Researcher: The target is a DUF2949 domain-containing protein from Cyanophyceae: MTSPLLSRLVSFVQTEFGVSNEEVATAFHHHDSATQLPMILWQYGFITTPQLDALFAWLERARFRSVEG

The starting antibody Fv, numbered sequentially along each chain, is: VH: QVQLVQSGAEVKKPGASVKVSCKAFGYTFTGYFIHWVRQAPGQGLEWVGWIHIGLDFMNYAQKFQGRVTMTRDTSISTAYMELSRLRSDDTAVYYCARHEIGKHYEDIWGQGTMVTVSS VL: DIQMTQSPSSVSASVGDRVTIACRASESVSNFLNWYQQRPGKAPQLLIYAASKLQSGVPSRFSGSGSGTDFTLTINSLQPEDFATYYCQQGLRGPPTFGGGTKLEIK

Predicted structure:
């Protein structure tokens, strides 16, 4: 996951799901955070499975727009 | 028709690894998660982990962290689960199951792959 | 992890009987509760999702109810093919967790 996309993802989960700065910081201590942030947020219980599904729907749109062929 | 077809039964010694495949037919593979669930003989269902096929995100149950790897090859619509450092209590049937993104259930399951770990 | 407890662990019944299986979650799972049927030697099959919605192709003798922490699967007028093990599963938080199963046996 690219750094700009990762920043947008963090903004999305904080804005749409109310994920706190502390929760984001906790997720970033995980060794896989740069590549697996959605799953780490979910694993720690900071987002629910329905919220994870919404996040993946958003991420597919955002990643699809940003992906160079 | 929609189906998941898994690789055949495996017999392994303790300490070895096993890689189980799960080939998808009849649907858009990248629109789903694939779950891996195992069942020891005479026991219930135990979640091993899942992988988001389209975006290549995965998460594993705590007890399998460090021993399991889930991958996929979208060019052949196939998901894989590799379990390493096998021990006798890993003996189980391993199932793959699809989960449509935006739904909250597994609607189609593979037939299962028996993995037997014995000396 | 949310713990899922099923009761009874097994039940003996006859063709034509009505059977009720309970599932309790250790914390609220809202309506994110699924039921699966597993016939001997076969993979699980989805019966009910969202606590009460029947999956396509599932006979109407199956019904689900409940929300929050307490859920029930009811099978009316048992048929020979209904003798199987039934599992509940929560899909709201963290790793999906399954109940221990309820084995339904012919009397």
């Amino acid at each position: 996951m690219t750094s700009p996309l990762l920043s947008r993802l963090v903004s999305f989960v904080q804005t749409e799901f109310g994920v706190s700065n502390e929760e984001v910081a906790t997720a970033f201590h995980h060794h896989d955070s740069a590549t697996q942030l959605p799953m780490i947020l979910w694993q720690y219980g900071f987002i629910t499975t329905p919220q994870l599904d919404a996040l993946f729907a958003w991420l597919e749109r955002a990643r699809f727009r940003s992906v160079e062929g | 028709q929609v189906q998941l077809v898994q690789s055949g039964a495996e017999v392994k010694k303790p300490g070895a690894s096993v890689k189980v495949s799960c080939k998808a037919f009849g649907y858009t593979f990248t629109g789903y998660f694939i779950h891996w669930v195992r069942q020891a003989p005479g026991q219930g269902l135990e979640w091993v982990g899942w992988i988001h096929i389209g975006l290549d995100f995965m998460n594993y149950a705590q007890k399998f962290q460090g021993r399991v790897t889930m991958t996929r090859d979208t060019s052949i619509s196939t998901a894989y689960m590799e379990l390493s450092r096998l021990r006798s209590d890993d003996t189980a049937v391993y199932y793959c199951a699809r989960h449509e993104i935006g739904k909250h259930y597994e609607d189609i399951w593979g037939q299962g792959t028996m993995v037997t770990v014995s000396s | 992890d949310i713990q899922m407890t099923q009761s009874p662990s097994s039940v003996s019944a006859s063709v034509g009987d009505r059977v009720t299986i309970a599932c309790r979650a250790s914390e609220s799972v809202s309506n994110f509760l699924n039921w699966y049927q597993q016939r001997p030697g076969k993979a699980p099959q989805l019966l009910i999702y969202a606590a009460s919605k029947l999956q396509s192709g599932v006979p109407s003798r199956f019904s689900g109810s409940g929300s929050g922490t307490d859920f029930t699967l009811t099978i009316n007028s048992l048929q020979p093919e209904d003798f199987a093990t039934y599992y509940c599963q929560q899909g709201l938080r963290g790793p999906p967790t399954f109940g221990g199963g309820t084995k339904l046996e012919i009397k």

Modeller: All structures and binding outcomes here are computed predictions, not measurements.

Researcher: The first trial makes heavy-chain W to F at position 50 and N to R at position 59, in CDR-H2, with light-chain G to R at position 91, in CDR-L3. What happens?

Modeller: Predicted binding is reduced, so the start remains the working design. Originally, heavy-chain W50 and N59 both lie against target M39 and W42, and N59 hydrogen-bonds to target Q43. The variant has no reliable pose, and no single substitution can be blamed.

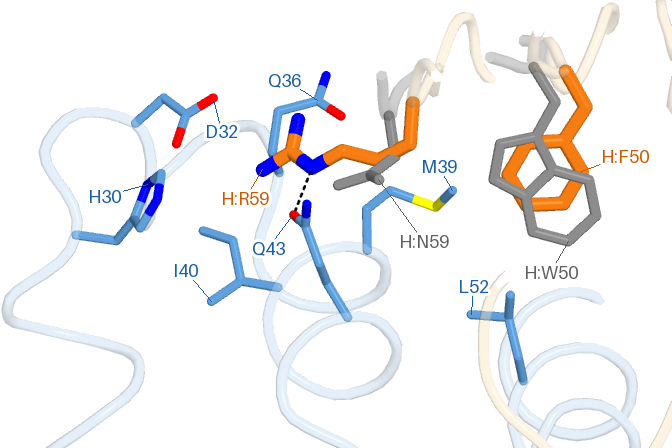
Heavy-chain W to F at position 50 and N to R at position 59 (old side chains gray, new orange), near target M39, Q43 and L52 (blue). Dashes in these pictures mark polar contacts in a single prediction; the text goes by what most predictions agree on, which may be fewer bonds.

Researcher: What about heavy-chain F to V at position 57, in CDR-H2, with light-chain G to I at position 94, in CDR-L3?

Modeller: The pair is predicted to be severely damaging. Heavy-chain F57 spans a largely hydrophobic target patch including P38, M39, F56 and L59, while light-chain G94 grazes target W42. Valine may cover too little, or isoleucine may fit poorly.

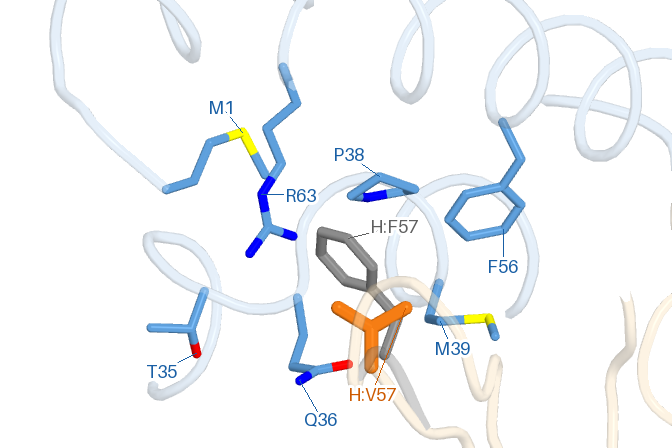
Heavy-chain F to V at position 57, overlaid on the earlier pose, near target P38, M39 and F56.

Researcher: And heavy-chain L to I at position 55, with light-chain F to L at position 32 and R to H at position 93?

Modeller: This underperforms badly in silico. Heavy-chain L55 normally meets target F56, L59, E60 and R63, while light-chain F32 and R93 meet target P50 and T48, respectively. Without a dependable pose, it is unclear which change matters.

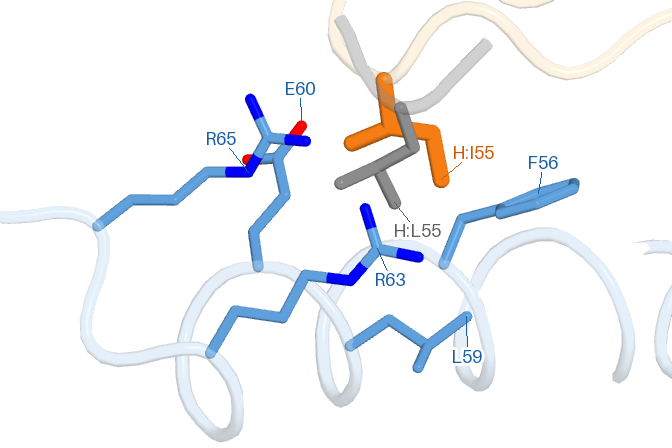
Heavy-chain L to I at position 55, near target F56, L59, E60 and R63.

Researcher: Suppose heavy-chain L to I at position 55 accompanies F to I at position 57.

Modeller: That is predicted to be tolerated, though the working design stays. Both isoleucines make narrower contacts, but together they still cover target T35, Q36, M39 and F56. This patch seems to accept some other hydrophobic shapes.

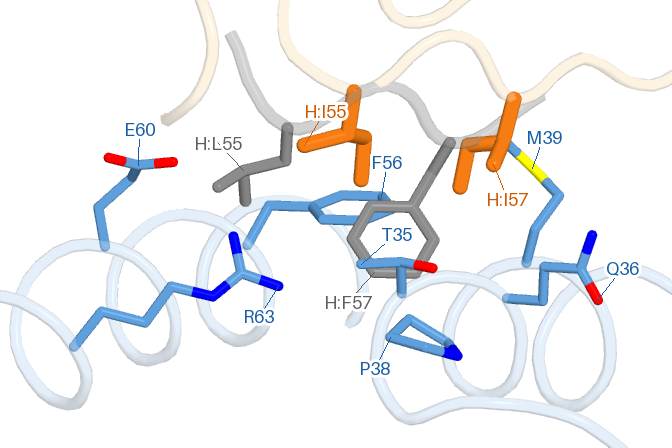
Heavy-chain L to I at position 55 and F to I at position 57, near target T35, M39 and F56.

Researcher: How do light-chain G to R at position 91 and P to M at position 95 fare?

Modeller: They reduce predicted binding. Light-chain G91 only brushes target T49 and P50, as light-chain P95 does target W42. Long side chains might crowd or reshape the loop, but their placement is uncertain.

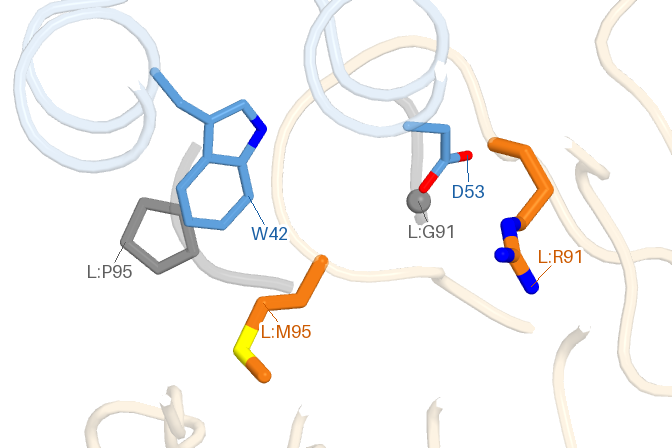
Light-chain G to R at position 91 and P to M at position 95, near target W42 and D53.

Researcher: What does light-chain G to F at position 94 do alone?

Modeller: It is predicted to be damaging. Glycine scarcely reaches target W42 and T49, and phenylalanine yields no trustworthy pose. Hydrophobic bulk alone apparently does not suit this spot.

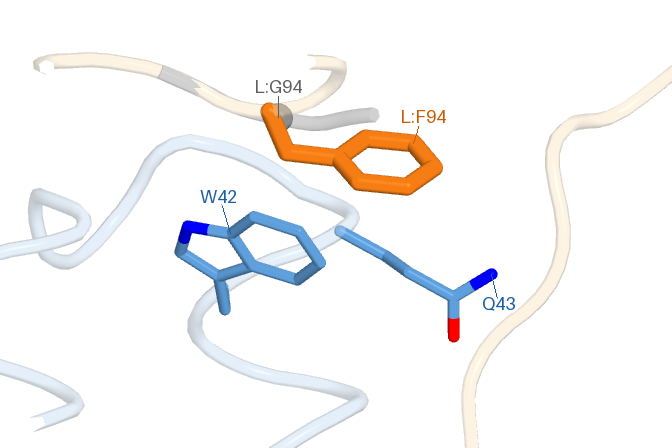
Light-chain G to F at position 94, near target W42 and Q43.

Researcher: And light-chain R to N at position 93?

Modeller: Asparagine underperforms in silico. Arginine rests against target T48, so its reach or charge may matter, although asparagine's contacts are unresolved.

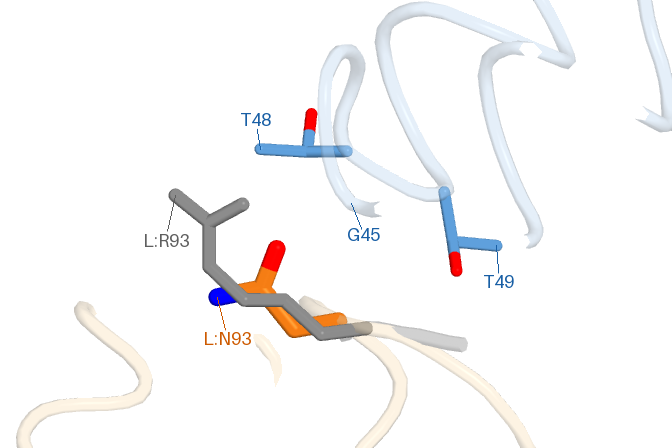
Light-chain R to N at position 93, near target G45, T48 and T49.

Researcher: What about light-chain G to H at position 94?

Modeller: Predicted binding is improved, and this becomes the working design. Histidine settles against target W42 and Q43, where glycine offered little, although heavy-chain F33 loses its packing with target M39, and light-chain R93 with target T48. Given phenylalanine's result, a ring with polar atoms may suit this tryptophan and glutamine pair.

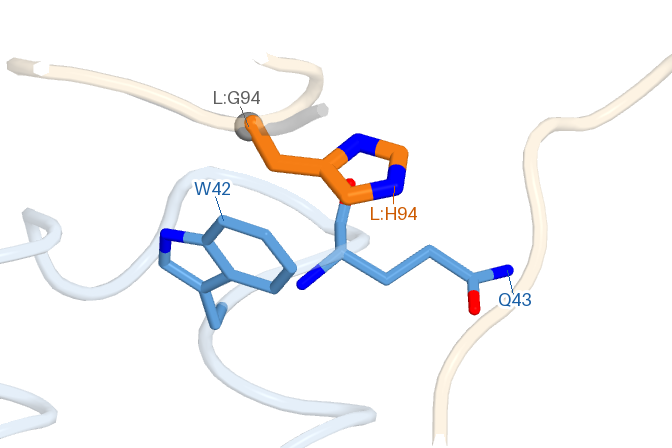
Light-chain G to H at position 94, near target W42 and Q43.

Researcher: Next is light-chain L to N at position 92.

Modeller: Predicted binding is essentially unchanged, and leucine stays. Asparagine gives up packing with target T48 and P50 but keeps the backbone hydrogen bonds to target T49, and light-chain R93 adds another. The backbone may matter more than the side chain here.

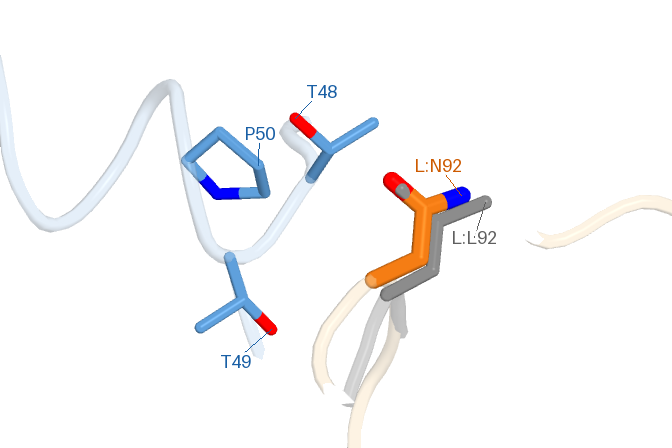
Light-chain L to N at position 92, near target T48, T49 and P50.

Researcher: And heavy-chain M to L at position 58, with light-chain H to L at position 94?

Modeller: Predicted binding is sharply reduced, with no credible pose. Heavy-chain M58 bonds to target Q36 through its backbone, which leucine could also do. Losing histidine's ring against target W42 and Q43 is therefore a plausible, unproven cause.

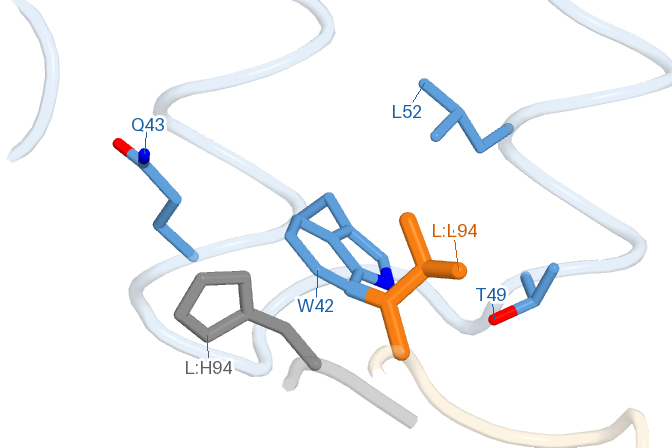
Light-chain H to L at position 94, near target W42 and Q43.

Researcher: What follows from light-chain R to F at position 93?

Modeller: It is predicted to be highly damaging. Arginine now only skims the target around G45 and T48, so its contacts do not explain so large an effect.

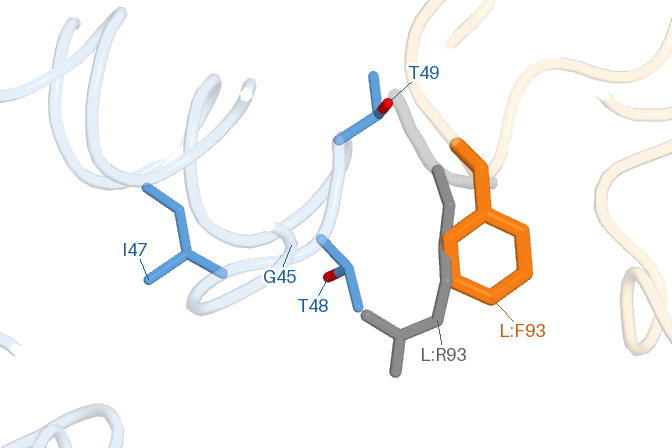
Light-chain R to F at position 93, near target G45, I47 and T48.

Researcher: Consider heavy-chain I to F at position 101, in CDR-H3, with light-chain K to T at position 53, in CDR-L2.

Modeller: The pair outperforms the working design in silico, and both are kept. The isoleucine grazes target D53 and E60, the phenylalanine only E60, and neither light-chain residue makes steady contact. The contacts leave this gain unexplained.

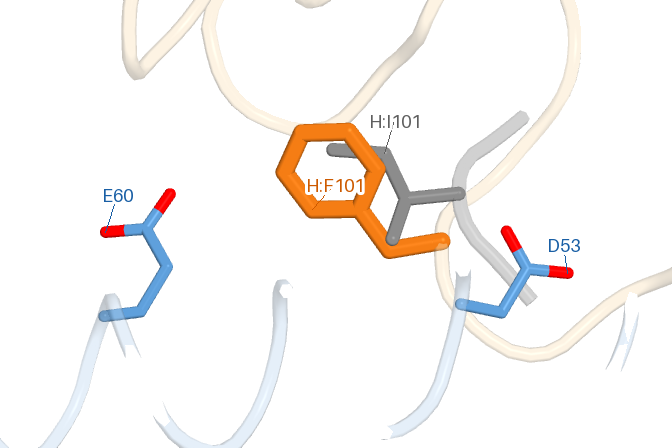
Heavy-chain I to F at position 101, near target D53 and E60.

Researcher: How about heavy-chain N to W at position 59 and K to N at position 103?

Modeller: Together they greatly reduce predicted binding. Heavy-chain K103 hardly meets target D53, whereas heavy-chain N59 hydrogen-bonds to target Q43 beside M39 and W42. Tryptophan may be too large for that niche, though no firm pose confirms it.

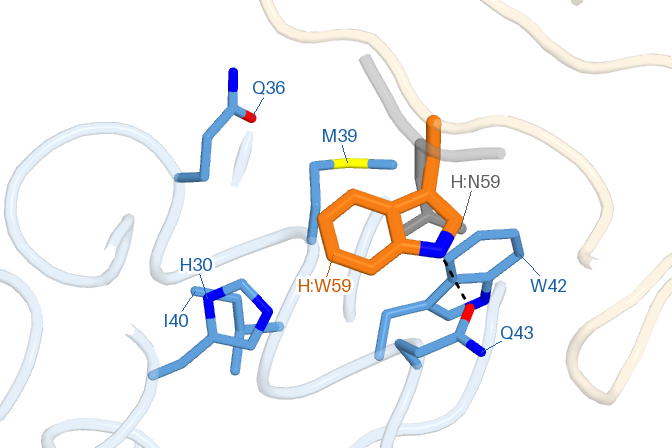
Heavy-chain N to W at position 59, near target M39, W42 and Q43.

Researcher: And heavy-chain H to R at position 52, with light-chain H to M at position 94?

Modeller: This variant underperforms severely in silico. The heavy-chain histidine lies against target F56, and the light-chain one against target W42 and Q43. Flexible chains may replace these rings poorly, but the new arrangement is uncertain.

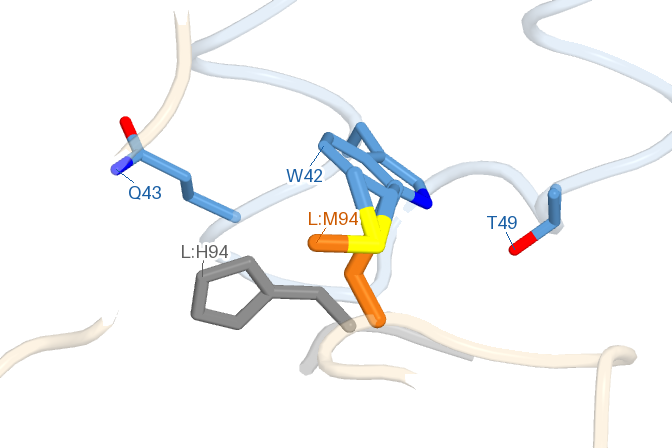
Light-chain H to M at position 94, near target W42 and Q43.

Researcher: Take heavy-chain F to S at position 57 and H to R at position 99, with light-chain L to H at position 92.

Modeller: The combination is predicted to be very damaging. Arginine turns a faint contact with target D53 into a salt bridge, and light-chain H92 keeps the bonds to target T49 while losing P50. Serine, however, barely reaches the hydrophobic patch, and heavy-chain L55 loses target L59, E60 and R63. The lost packing probably outweighs the salt bridge.

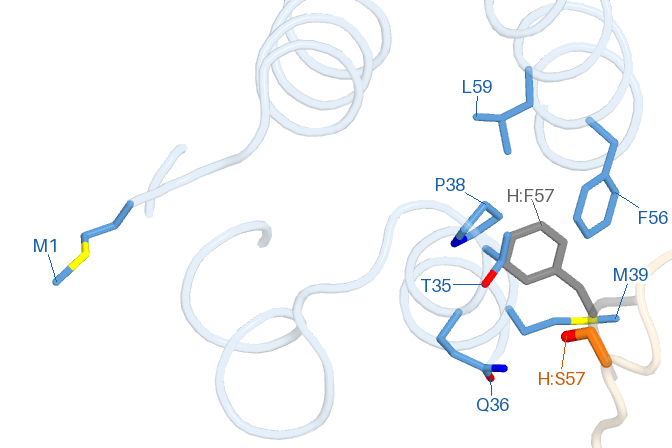
Heavy-chain F to S at position 57, near target Q36, M39 and F56.

Researcher: What about heavy-chain H to F at position 104, with light-chain V to I at position 29 and H to Y at position 94?

Modeller: These are predicted to be advantageous, and all are carried forward. Heavy-chain F104 gives up histidine's hydrogen bond to target D53 but packs across T49, P50 and D53, while the heavy-chain G102 backbone now bonds to that aspartate. Light-chain Y94, another polar ring, retains target W42 and Q43, and heavy-chain N59 gains a bond to the target M39 backbone. Light-chain position 29 makes no steady contact either way. The credit cannot be divided.

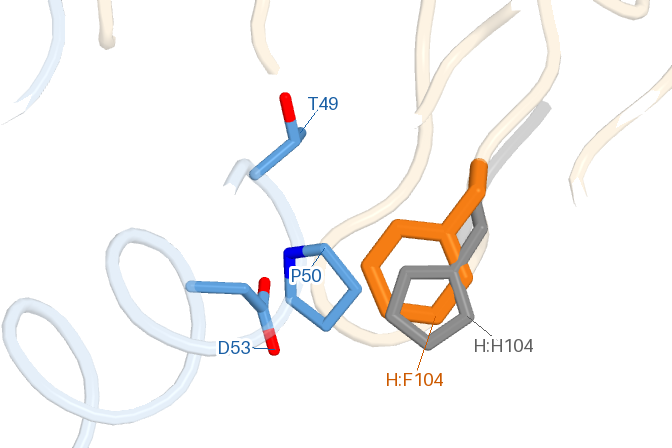
Heavy-chain H to F at position 104, near target T49, P50 and D53.

Researcher: And heavy-chain F to K at position 57, with light-chain R to G at position 93?

Modeller: Predicted binding is strongly reduced, with no settled pose. Lysine would bring charge to the hydrophobic patch, and glycine cannot reproduce arginine's current hydrogen bond to the target G45 backbone. Either could contribute.

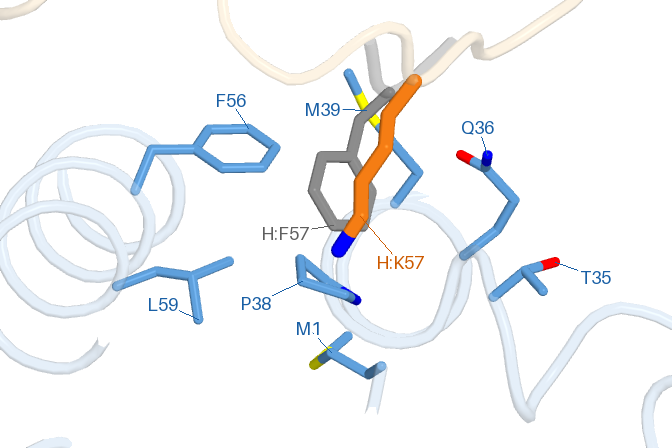
Heavy-chain F to K at position 57, overlaid on the earlier pose, near target M39, F56 and L59.

Researcher: How do light-chain F to Y at position 32, in CDR-L1, and G to L at position 91 fare?

Modeller: They improve predicted binding and join the working design. Tyrosine preserves the packing against target P50, and leucine's backbone hydrogen-bonds to target T49, which glycine only brushed. That bond may help, but neither substitution is tested alone.

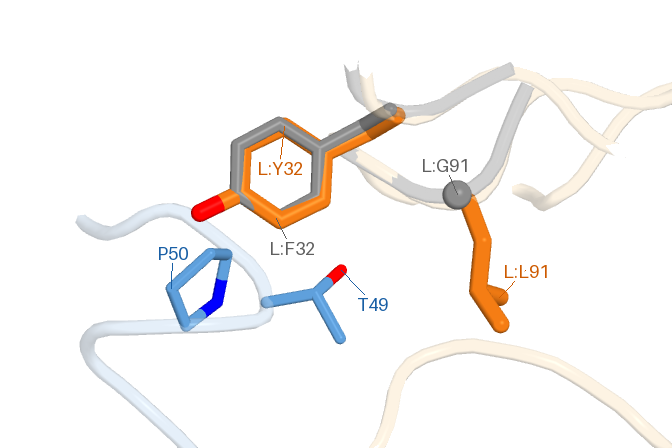
Light-chain F to Y at position 32 and G to L at position 91, near target T49 and P50.

Researcher: Which design is best overall?

Modeller: This last one, which far outperforms the start in silico. It carries heavy-chain F101 and F104 with light-chain I29, Y32, T53, L91 and Y94: VH: QVQLVQSGAEVKKPGASVKVSCKAFGYTFTGYFIHWVRQAPGQGLEWVGWIHIGLDFMNYAQKFQGRVTMTRDTSISTAYMELSRLRSDDTAVYYCARHEFGKFYEDIWGQGTMVTVSS VL: DIQMTQSPSSVSASVGDRVTIACRASESISNYLNWYQQRPGKAPQLLIYAASTLQSGVPSRFSGSGSGTDFTLTINSLQPEDFATYYCQQLLRYPPTFGGGTKLEIK

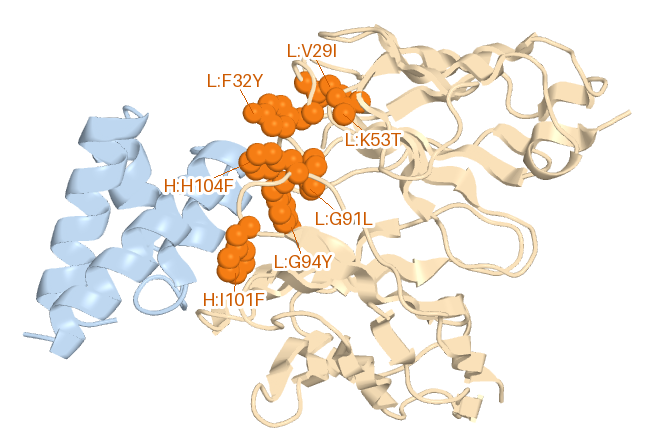
The final complex, with the target pale blue, the binder pale orange and side chains differing from the start as orange spheres.

Researcher: What does this target want from a binder?

Modeller: The predictions favor hydrophobic side chains at heavy-chain positions 55 and 57, covering target M39, F56 and L59. Around target W42 and Q43, they favor heavy-chain W47, W50 and a compact, hydrogen-bonding N59, plus histidine or tyrosine at light-chain position 94. Around target T49, P50 and D53, the best design uses aromatic rings at heavy-chain position 104 and light-chain position 32, with backbone hydrogen bonds from heavy-chain G102 and light-chain L91 and L92.

They also favor keeping light-chain R93 and avoiding phenylalanine at light-chain position 94. Less certainly, because those substitutions come in combinations, they disfavor nonaromatic replacements at light-chain position 94, arginine at light-chain position 91, bulk at heavy-chain position 59, and small or charged residues at heavy-chain position 57.